A lone phenylalanine supplies the only aromatic ring in this site on the DUF1330 domain-containing protein from Pseudomonadota, a surface built from helices and strands. Our binder is a nanobody. All structures and outcomes here come from computation, and none has been measured.

Target sequence: MIFFVDEKIEDYARFCEWFNTEAVSQLEALGGKVLVQGVNSEDEQNLRLVMELPDSETLERLVTDPEFTAARVSAGVHVDTTVLTVLKD

Starting nanobody: QGQLVESGGGLVQPGGSLRLSCADAGDYPYINVFAWYRQAPGKERELVARITGDGSTNYADFVKGRFTISRDNAKSTLYLQMNSLKPEDTAMYYCARGIVQTDSESLFRYWGQGTRVTVSA

Predicted complex (target, then binder):
Amino acid sequence: MIFFVDEKIEDYARFCEWFNTEAVSQLEALGGKVLVQGVNSEDEQNLRLVMELPDSETLERLVTDPEFTAARVSAGVHVDTTVLTVLKD
Amino acid sequence: QGQLVESGGGLVQPGGSLRLSCADAGDYPYINVFAWYRQAPGKERELVARITGDGSTNYADFVKGRFTISRDNAKSTLYLQMNSLKPEDTAMYYCARGIVQTDSESLFRYWGQGTRVTVSA
């Protein structure tokens, strides 16, 4: 399952410090990977990700995990702004 | 945990109104998204309206201006006010809850059994 993530973040460098190490490792442990990572070139607080996970059940376990949510908040993610879109390739 | 139960469907004449309700007994510690979907006989299920926990709404192009989605957080109830009903609105109407804020049907993992709306002259 490939999906697009749209969310607001406080600072891209701060996000990358957490994401490129801890979040990527957690995704890979679940059988996933990051395909595209960046910000809107006209609004660098606007994060854009394309990611892969095995299924929607795996995604549900991740997004409902309190520790993962706390880590995203600590990395500066505005978790109430996150919108996910499943992609067809 | 959490069940979605729709009510308020029925038979109505063209131009009439109905208010659909969806009771949700769940307690969710994360931001939710709720939606109404519909399925007419022989057709694919399609989005009607969606509402996020902050009250932001989105409507399918075919229902703009006629339907209003709302949620009463105190009652944990989702509503769809349907005005100016047309025969093409005849369908089974389902409420659904997403695992996260999403516009993708496959991320709506929790569904009610549906309530039937029939619009006929």

Numbering is sequential along each chain and follows no antibody scheme. Initially, the binder's CDR1 loop touches target Thr64 and Asp80, while CDR3 spans the target's Val83 to Val86 strand and the helix bearing Glu60. Every change is to the binder, and each variant is compared with the baseline, the best design so far.

Problem: Briefly, what do tyrosine 30 to valine, asparagine 58 to lysine, glutamine 101 to glutamate and serine 104 to aspartate do to binding?

Solution: They greatly impair predicted binding. The pose shifts, and binder residue 30 moves from target Thr64 to Thr69 and Val79. Binder Glu101 loses glutamine's hydrogen bonds to the target backbone at Asp80 and Thr82, and Asp104 loses serine's to Val86. Carboxylates cannot donate hydrogen bonds, which may contribute.

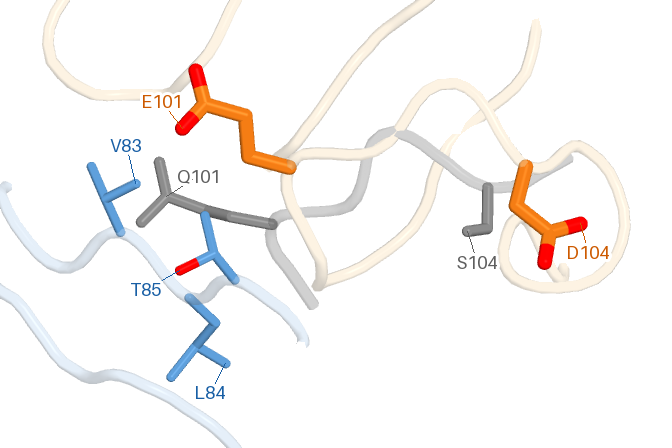
Glutamine 101 to glutamate and serine 104 to aspartate near target Val83 to Thr85, with the old binder overlaid on the new pose, old side chains gray, new ones orange and target residues blue. Each close-up shows one of several predicted models, with close polar atoms joined by dashes; only those that persist from model to model count as bonds in the text.

Problem: Is a variant with isoleucine 31 to arginine, valine 33 to threonine, valine 100 to phenylalanine and glutamine 101 to glutamate better, worse or the same?

Solution: Better, by prediction, and it becomes the baseline. Binder Val100 touched only target Leu84; in a shifted pose, Phe100 also reaches Phe3, Ser56, Leu59, Thr85 and Val86, plausibly filling a largely hydrophobic space between helix and strands. Binder Arg31 adds hydrogen bonds to the target backbone at Asp80 and Thr82. No single change can claim the credit.

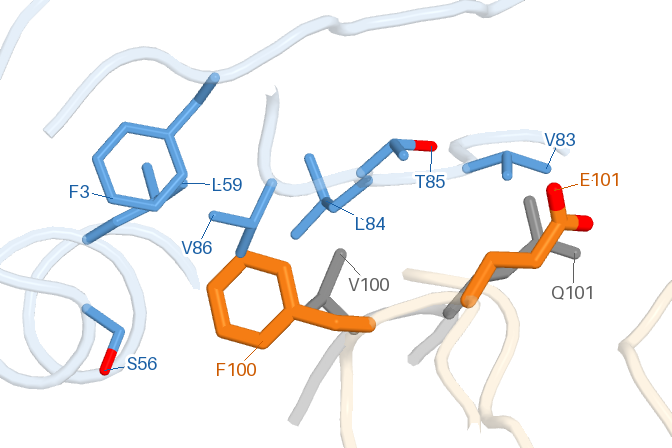
Glutamine 101 to glutamate and valine 100 to phenylalanine near target Phe3, Leu59 and Leu84, with the old binder overlaid on the new pose.

Problem: Should we worry about leucine 107 to valine with tyrosine 110 to glutamine?

Solution: Yes, binding is predicted to worsen. Binder residue 107 lets go of target Val86, and residue 110 loses its hydrogen bond to target Glu60. Both replacements may be too short, and a new hydrogen bond from binder Glu101 to target Thr85 does not compensate.

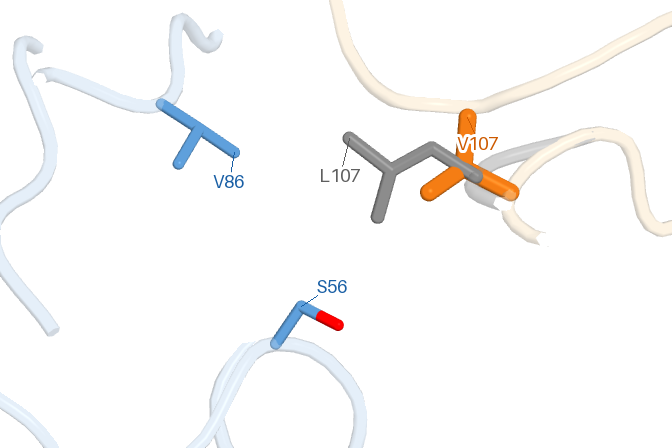
Leucine 107 to valine, with target Ser56 and Val86.

Problem: In brief, how does glycine 98 to serine affect binding?

Solution: It improves predicted binding and is carried forward. Neither residue makes lasting contact with the target, so contacts do not explain the gain. Serine, being less flexible, may steady CDR3.

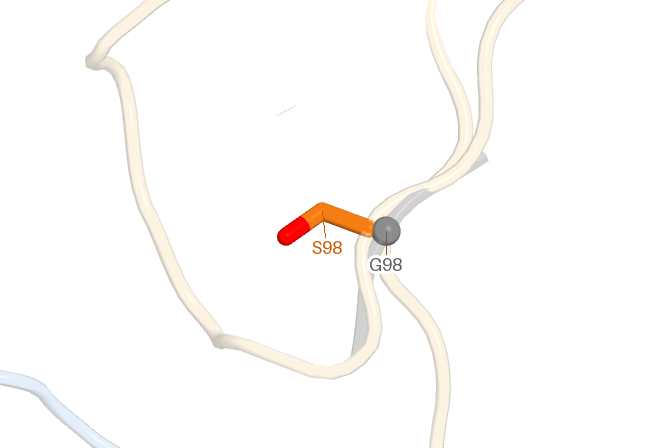
Glycine 98 to serine, with no target residue near enough to draw.

Problem: How does tyrosine 30 to phenylalanine with arginine 31 to proline compare with the baseline?

Solution: Predicted binding is about the same, so the baseline stays. Binder Pro31 has no backbone NH and loses arginine's hydrogen bonds to target Asp80 and Thr82, while binder Pro29 releases target Thr69, Arg72 and Val79. Binder Phe30 trades target Thr64 and Val79 for Asp80 and Leu84, perhaps offsetting those losses.

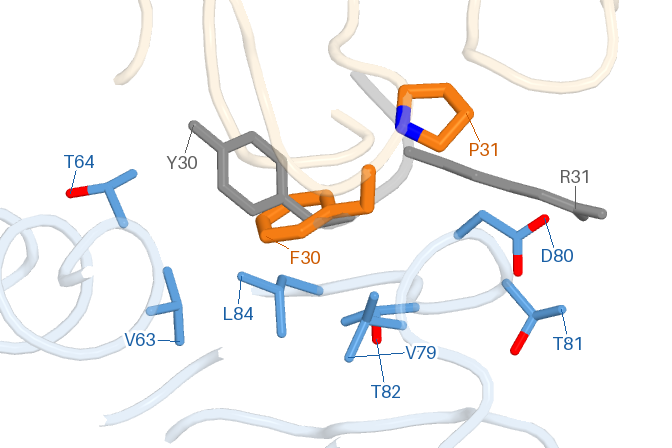
Tyrosine 30 to phenylalanine and arginine 31 to proline, with target Val63, Asp80, Thr82 and Leu84.

Problem: Is arginine 31 to proline with asparagine 58 to lysine cause for concern?

Solution: Yes, modelled binding weakens. Binder Pro31 again touches only target Asp80, binder Pro29 again loses its hold, and Lys58 forms no stable contact. The disturbed CDR1 is the likelier cause, this time without Phe30 to compensate.

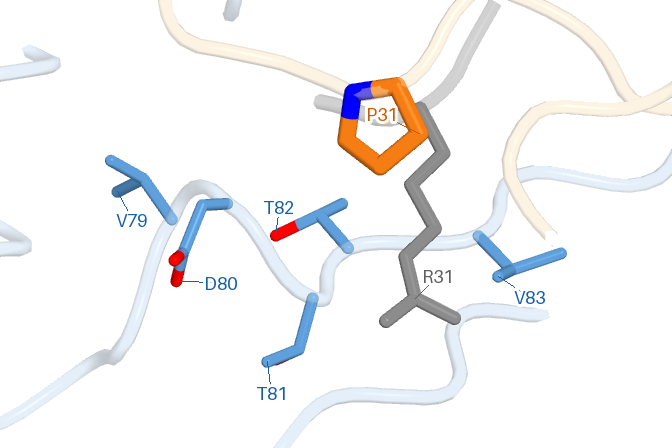
Arginine 31 to proline, with target Val79 to Val83.

Problem: What do tyrosine 30 to phenylalanine, arginine 31 to proline, glycine 53 to serine and glutamate 105 to alanine do to binding?

Solution: They impair it, by prediction. CDR1 contacts match those of the earlier Phe30 and Pro31 variant, which tied with the baseline. That points toward binder positions 53 and 105, but neither engages the target before or after, so the mechanism is unclear.

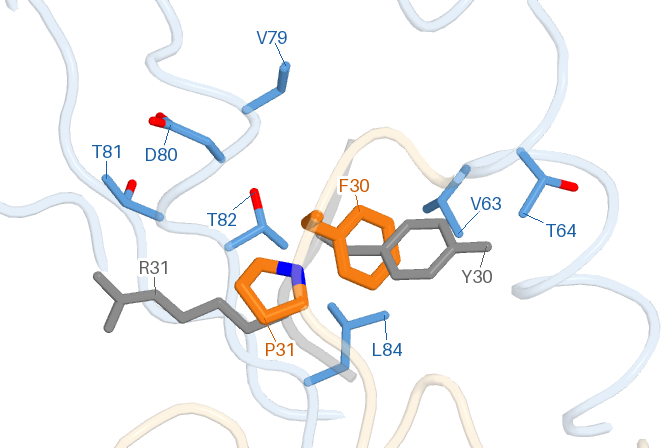
Tyrosine 30 to phenylalanine and arginine 31 to proline beside target Val63, Thr64, Asp80 and Thr82.

Problem: Is tyrosine 30 to histidine with phenylalanine 100 to leucine better, worse or the same?

Solution: Far worse in predicted binding, and the nanobody cannot be placed reliably. In the baseline, binder Tyr30 rests against target Val63, Thr64 and Thr82, and Phe100 bridges helix and strands. Shrinking both may loosen CDR1 and CDR3 together.

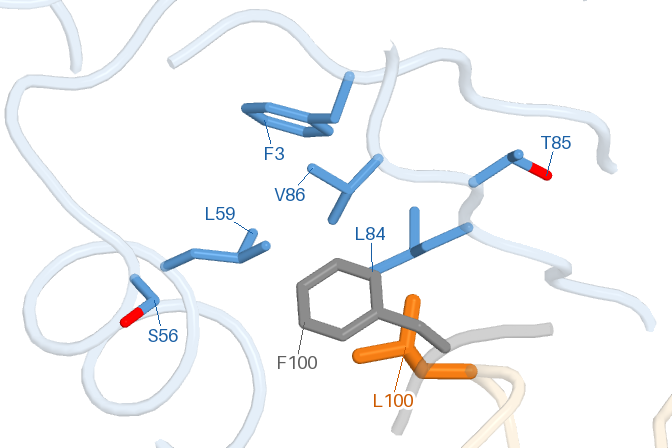
Phenylalanine 100 to leucine, with target Phe3, Leu59, Leu84 and Val86.

Problem: Should we worry about proline 29 to threonine, phenylalanine 100 to tryptophan, leucine 107 to phenylalanine and arginine 109 to glutamine?

Solution: Yes, binding is predicted to worsen greatly. The nanobody sits differently, with its Thr29 off the target. Binder Trp100 loses target Leu59 and hydrogen-bonds to Glu60, which binder Phe107 now touches instead of Val86. Neutral binder Gln109 gives up arginine's salt bridges to target Glu57 and Glu60. Added bulk and lost charge may both matter.

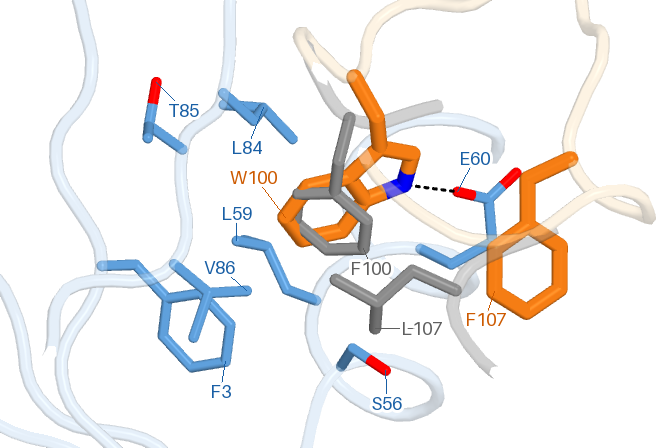
Phenylalanine 100 to tryptophan and leucine 107 to phenylalanine, with target Phe3, Leu59, Glu60 and Val86.

Problem: Briefly, how do tyrosine 30 to tryptophan, phenylalanine 100 to arginine, glutamate 101 to aspartate and tyrosine 110 to aspartate affect binding?

Solution: They severely impair predicted binding, and no trustworthy pose emerges. In the baseline arrangement, binder Arg100 would bring charge into a hydrophobic patch and Asp110 would face the like charge of target Glu60. Either could be costly.

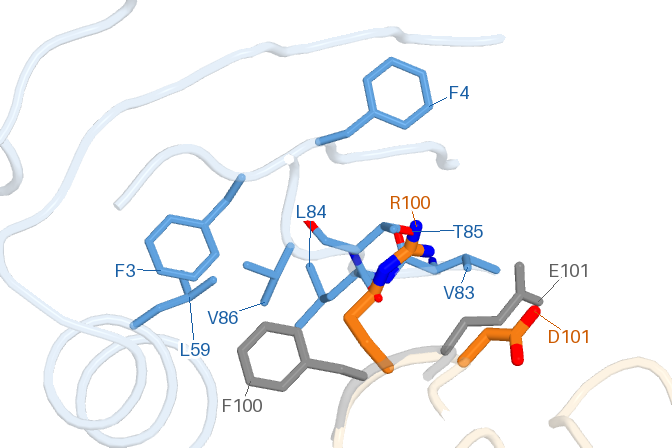
Phenylalanine 100 to arginine and glutamate 101 to aspartate, overlaid on the earlier pose near target Phe3, Leu59, Val83 and Leu84.

Problem: Does proline 29 to serine leave binding better, worse or the same?

Solution: Worse, by prediction. Binder Ser29 keeps proline's contacts with target Thr69, Arg72 and Val79, and adds hydrogen bonds to Thr69 and the Val63 backbone, so contacts alone do not explain it. Proline's ring may hold the loop in shape, and new hydrogen bonds must repay those lost with water.

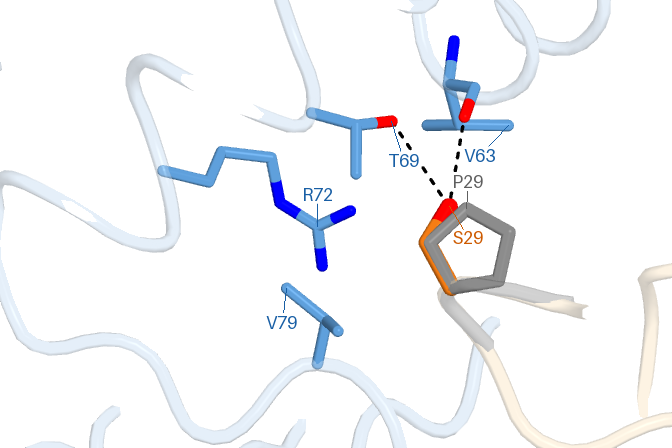
Proline 29 to serine, with target Val63, Thr69, Arg72 and Val79.

Problem: Is tyrosine 30 to phenylalanine with asparagine 58 to lysine cause for concern?

Solution: No, it is expected to enhance binding, and both changes join the baseline. Contacts offer no explanation: binder Phe30 keeps tyrosine's packing against target Val63, Thr64 and Thr82 and its backbone bond to Val79, while binder residue 58 stays uninvolved. Shedding a hydroxyl may make the ring easier to bury, though neither change is tested alone.

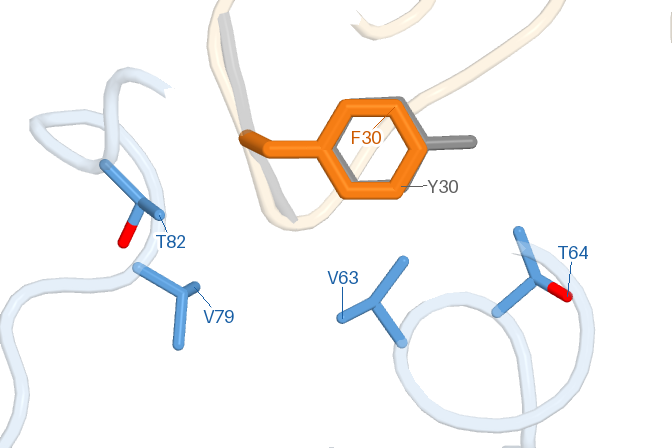
Tyrosine 30 to phenylalanine, with target Val63, Thr64, Val79 and Thr82.

Problem: What do arginine 31 to isoleucine, threonine 33 to valine, glycine 53 to serine and phenylalanine 100 to valine do to binding?

Solution: They sharply reduce predicted binding. Binder Val100 reaches only target Leu84 and Val86, abandoning Phe3 and the helix. Binder Ile31 keeps the backbone pairing with target Thr82 but cannot supply arginine's hydrogen bond to Asp80. Both losses probably contribute.

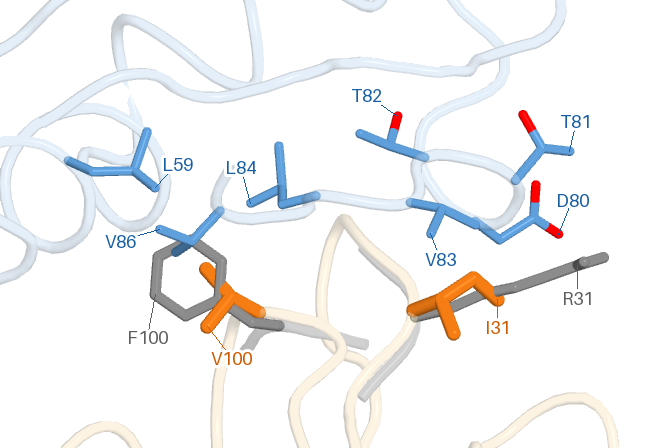
Phenylalanine 100 to valine and arginine 31 to isoleucine, with target Asp80, Thr82, Leu84 and Val86.

Problem: How does phenylalanine 100 to arginine compare with the baseline?

Solution: Predicted binding is far worse, with no dependable placement of the nanobody. This variant isolates binder position 100. Target Phe3, Leu59, Leu84 and Val86 offer nonpolar surfaces to a ring, and presumably cannot repay the cost of stripping water from a charged group.

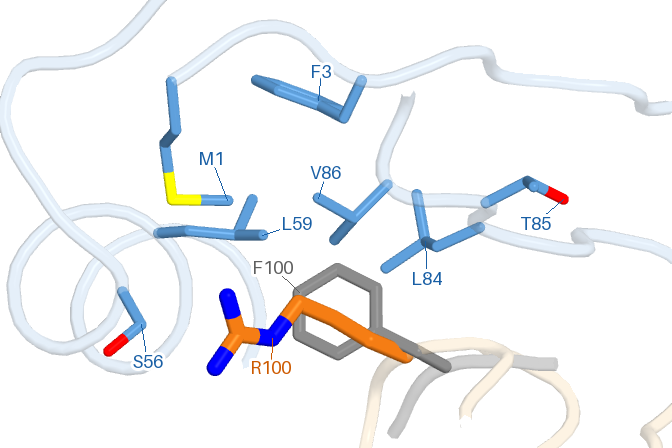
Phenylalanine 100 to arginine, with target Phe3, Leu59, Leu84 and Val86.

Problem: Should we worry about arginine 31 to lysine with phenylalanine 100 to leucine?

Solution: Yes, computed binding declines. Binder Lys31 keeps the charge but loses the hydrogen bond to the target's Asp80 backbone. Binder Leu100 stays on the strands but no longer reaches target Ser56 or Leu59. Shape seems to matter even when chemical class is preserved.

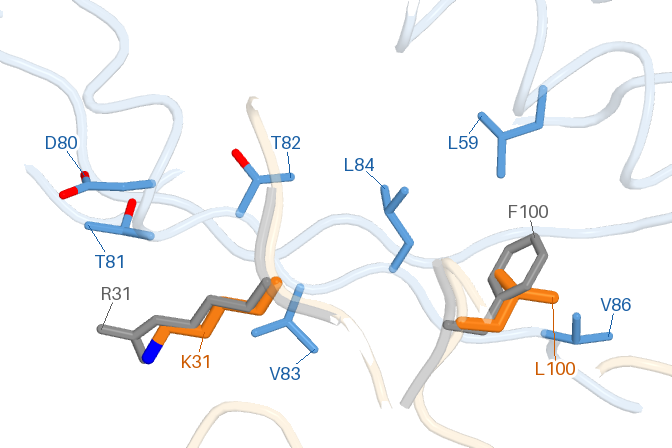
Phenylalanine 100 to leucine and arginine 31 to lysine, with target Leu59, Asp80, Thr82 and Leu84.

Problem: In brief, how does arginine 109 to leucine affect binding?

Solution: It impairs predicted binding. Binder Leu109 still touches target Glu57, but the salt bridges to Glu57 and Glu60 disappear. This acidic face of the helix appears to prefer a positive partner.

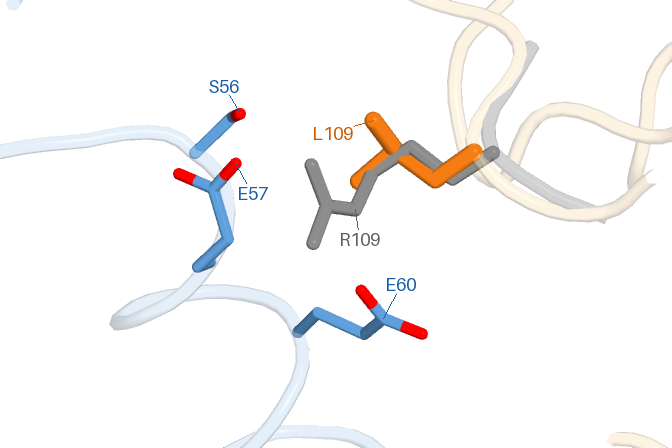
Arginine 109 to leucine, with target Ser56, Glu57 and Glu60.

Problem: Is arginine 109 to phenylalanine better, worse or the same?

Solution: Worse, by prediction. Binder Phe109 lies against target Ser56, Glu57 and Glu60 without forming salt bridges, and binder Tyr110 loses its packing against Glu60. Broader contact apparently cannot replace complementary charge.

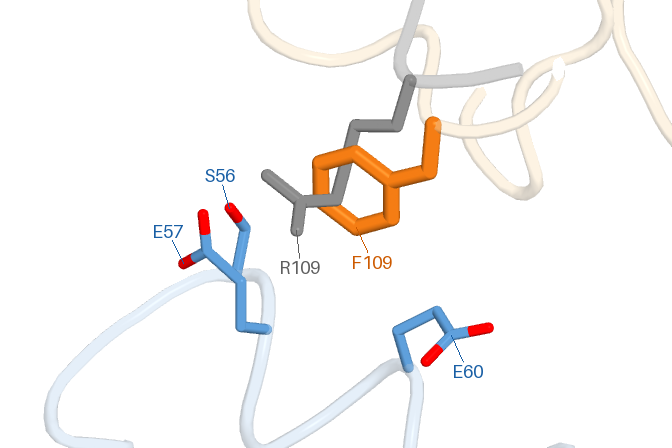
Arginine 109 to phenylalanine, with target Ser56, Glu57 and Glu60.

Problem: Are arginine 31 to leucine, glutamate 101 to aspartate, leucine 107 to phenylalanine and tyrosine 110 to histidine cause for concern?

Solution: Yes, predicted binding falls steeply. Binder Leu31 disengages, and its neighbours Pro29 and Phe30 lose hydrogen bonds to target Arg72 and Val79. In CDR3, Asp101 loses target Val83, but Phe107 and His110 retain target Val86 and Glu60, respectively. The loosening of CDR1 is therefore a plausible main cause.

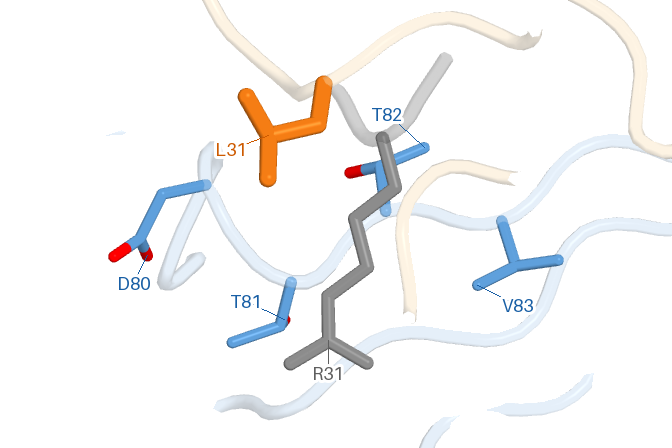
Arginine 31 to leucine, with target Asp80 to Val83.

The best design overall is predicted to bind far better than the start, with a confidently modelled interface. It carries tyrosine 30 to phenylalanine, isoleucine 31 to arginine, valine 33 to threonine, asparagine 58 to lysine, glycine 98 to serine, valine 100 to phenylalanine and glutamine 101 to glutamate.

Final nanobody: QGQLVESGGGLVQPGGSLRLSCADAGDYPFRNTFAWYRQAPGKERELVARITGDGSTKYADFVKGRFTISRDNAKSTLYLQMNSLKPEDTAMYYCARSIFETDSESLFRYWGQGTRVTVSA

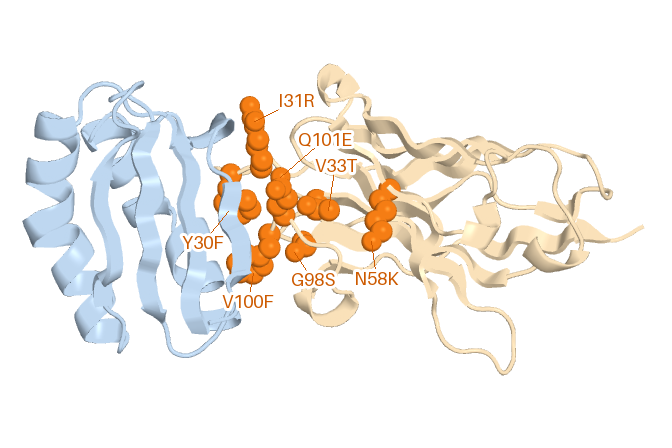
The final complex, with the target pale blue, the binder pale orange and side chains that differ from the start as orange spheres.

The predictions favor a binder with phenylalanine at position 100, spanning target Phe3, Leu59, Leu84 and Val86. In CDR1 they favor Pro29, a nonpolar ring at 30 and Arg31, with the loop's backbone paired to target Val79 and Thr82. Binder residue 101 continues that pairing at target Leu84. The target's Glu57 and Glu60 call for a positive Arg109 on the binder, apparently supported by a long hydrogen-bond donor such as Tyr110, while binder Leu107 covers target Val86. Binder Ser98 helps without direct contact.

The predictions argue against charge at binder position 100, hydrophobic replacements at 109 and serine at 29. Smaller or bulkier residues at 100, proline at 31 and shorter side chains at 107 and 110 also look unfavorable, though that evidence comes from combined changes.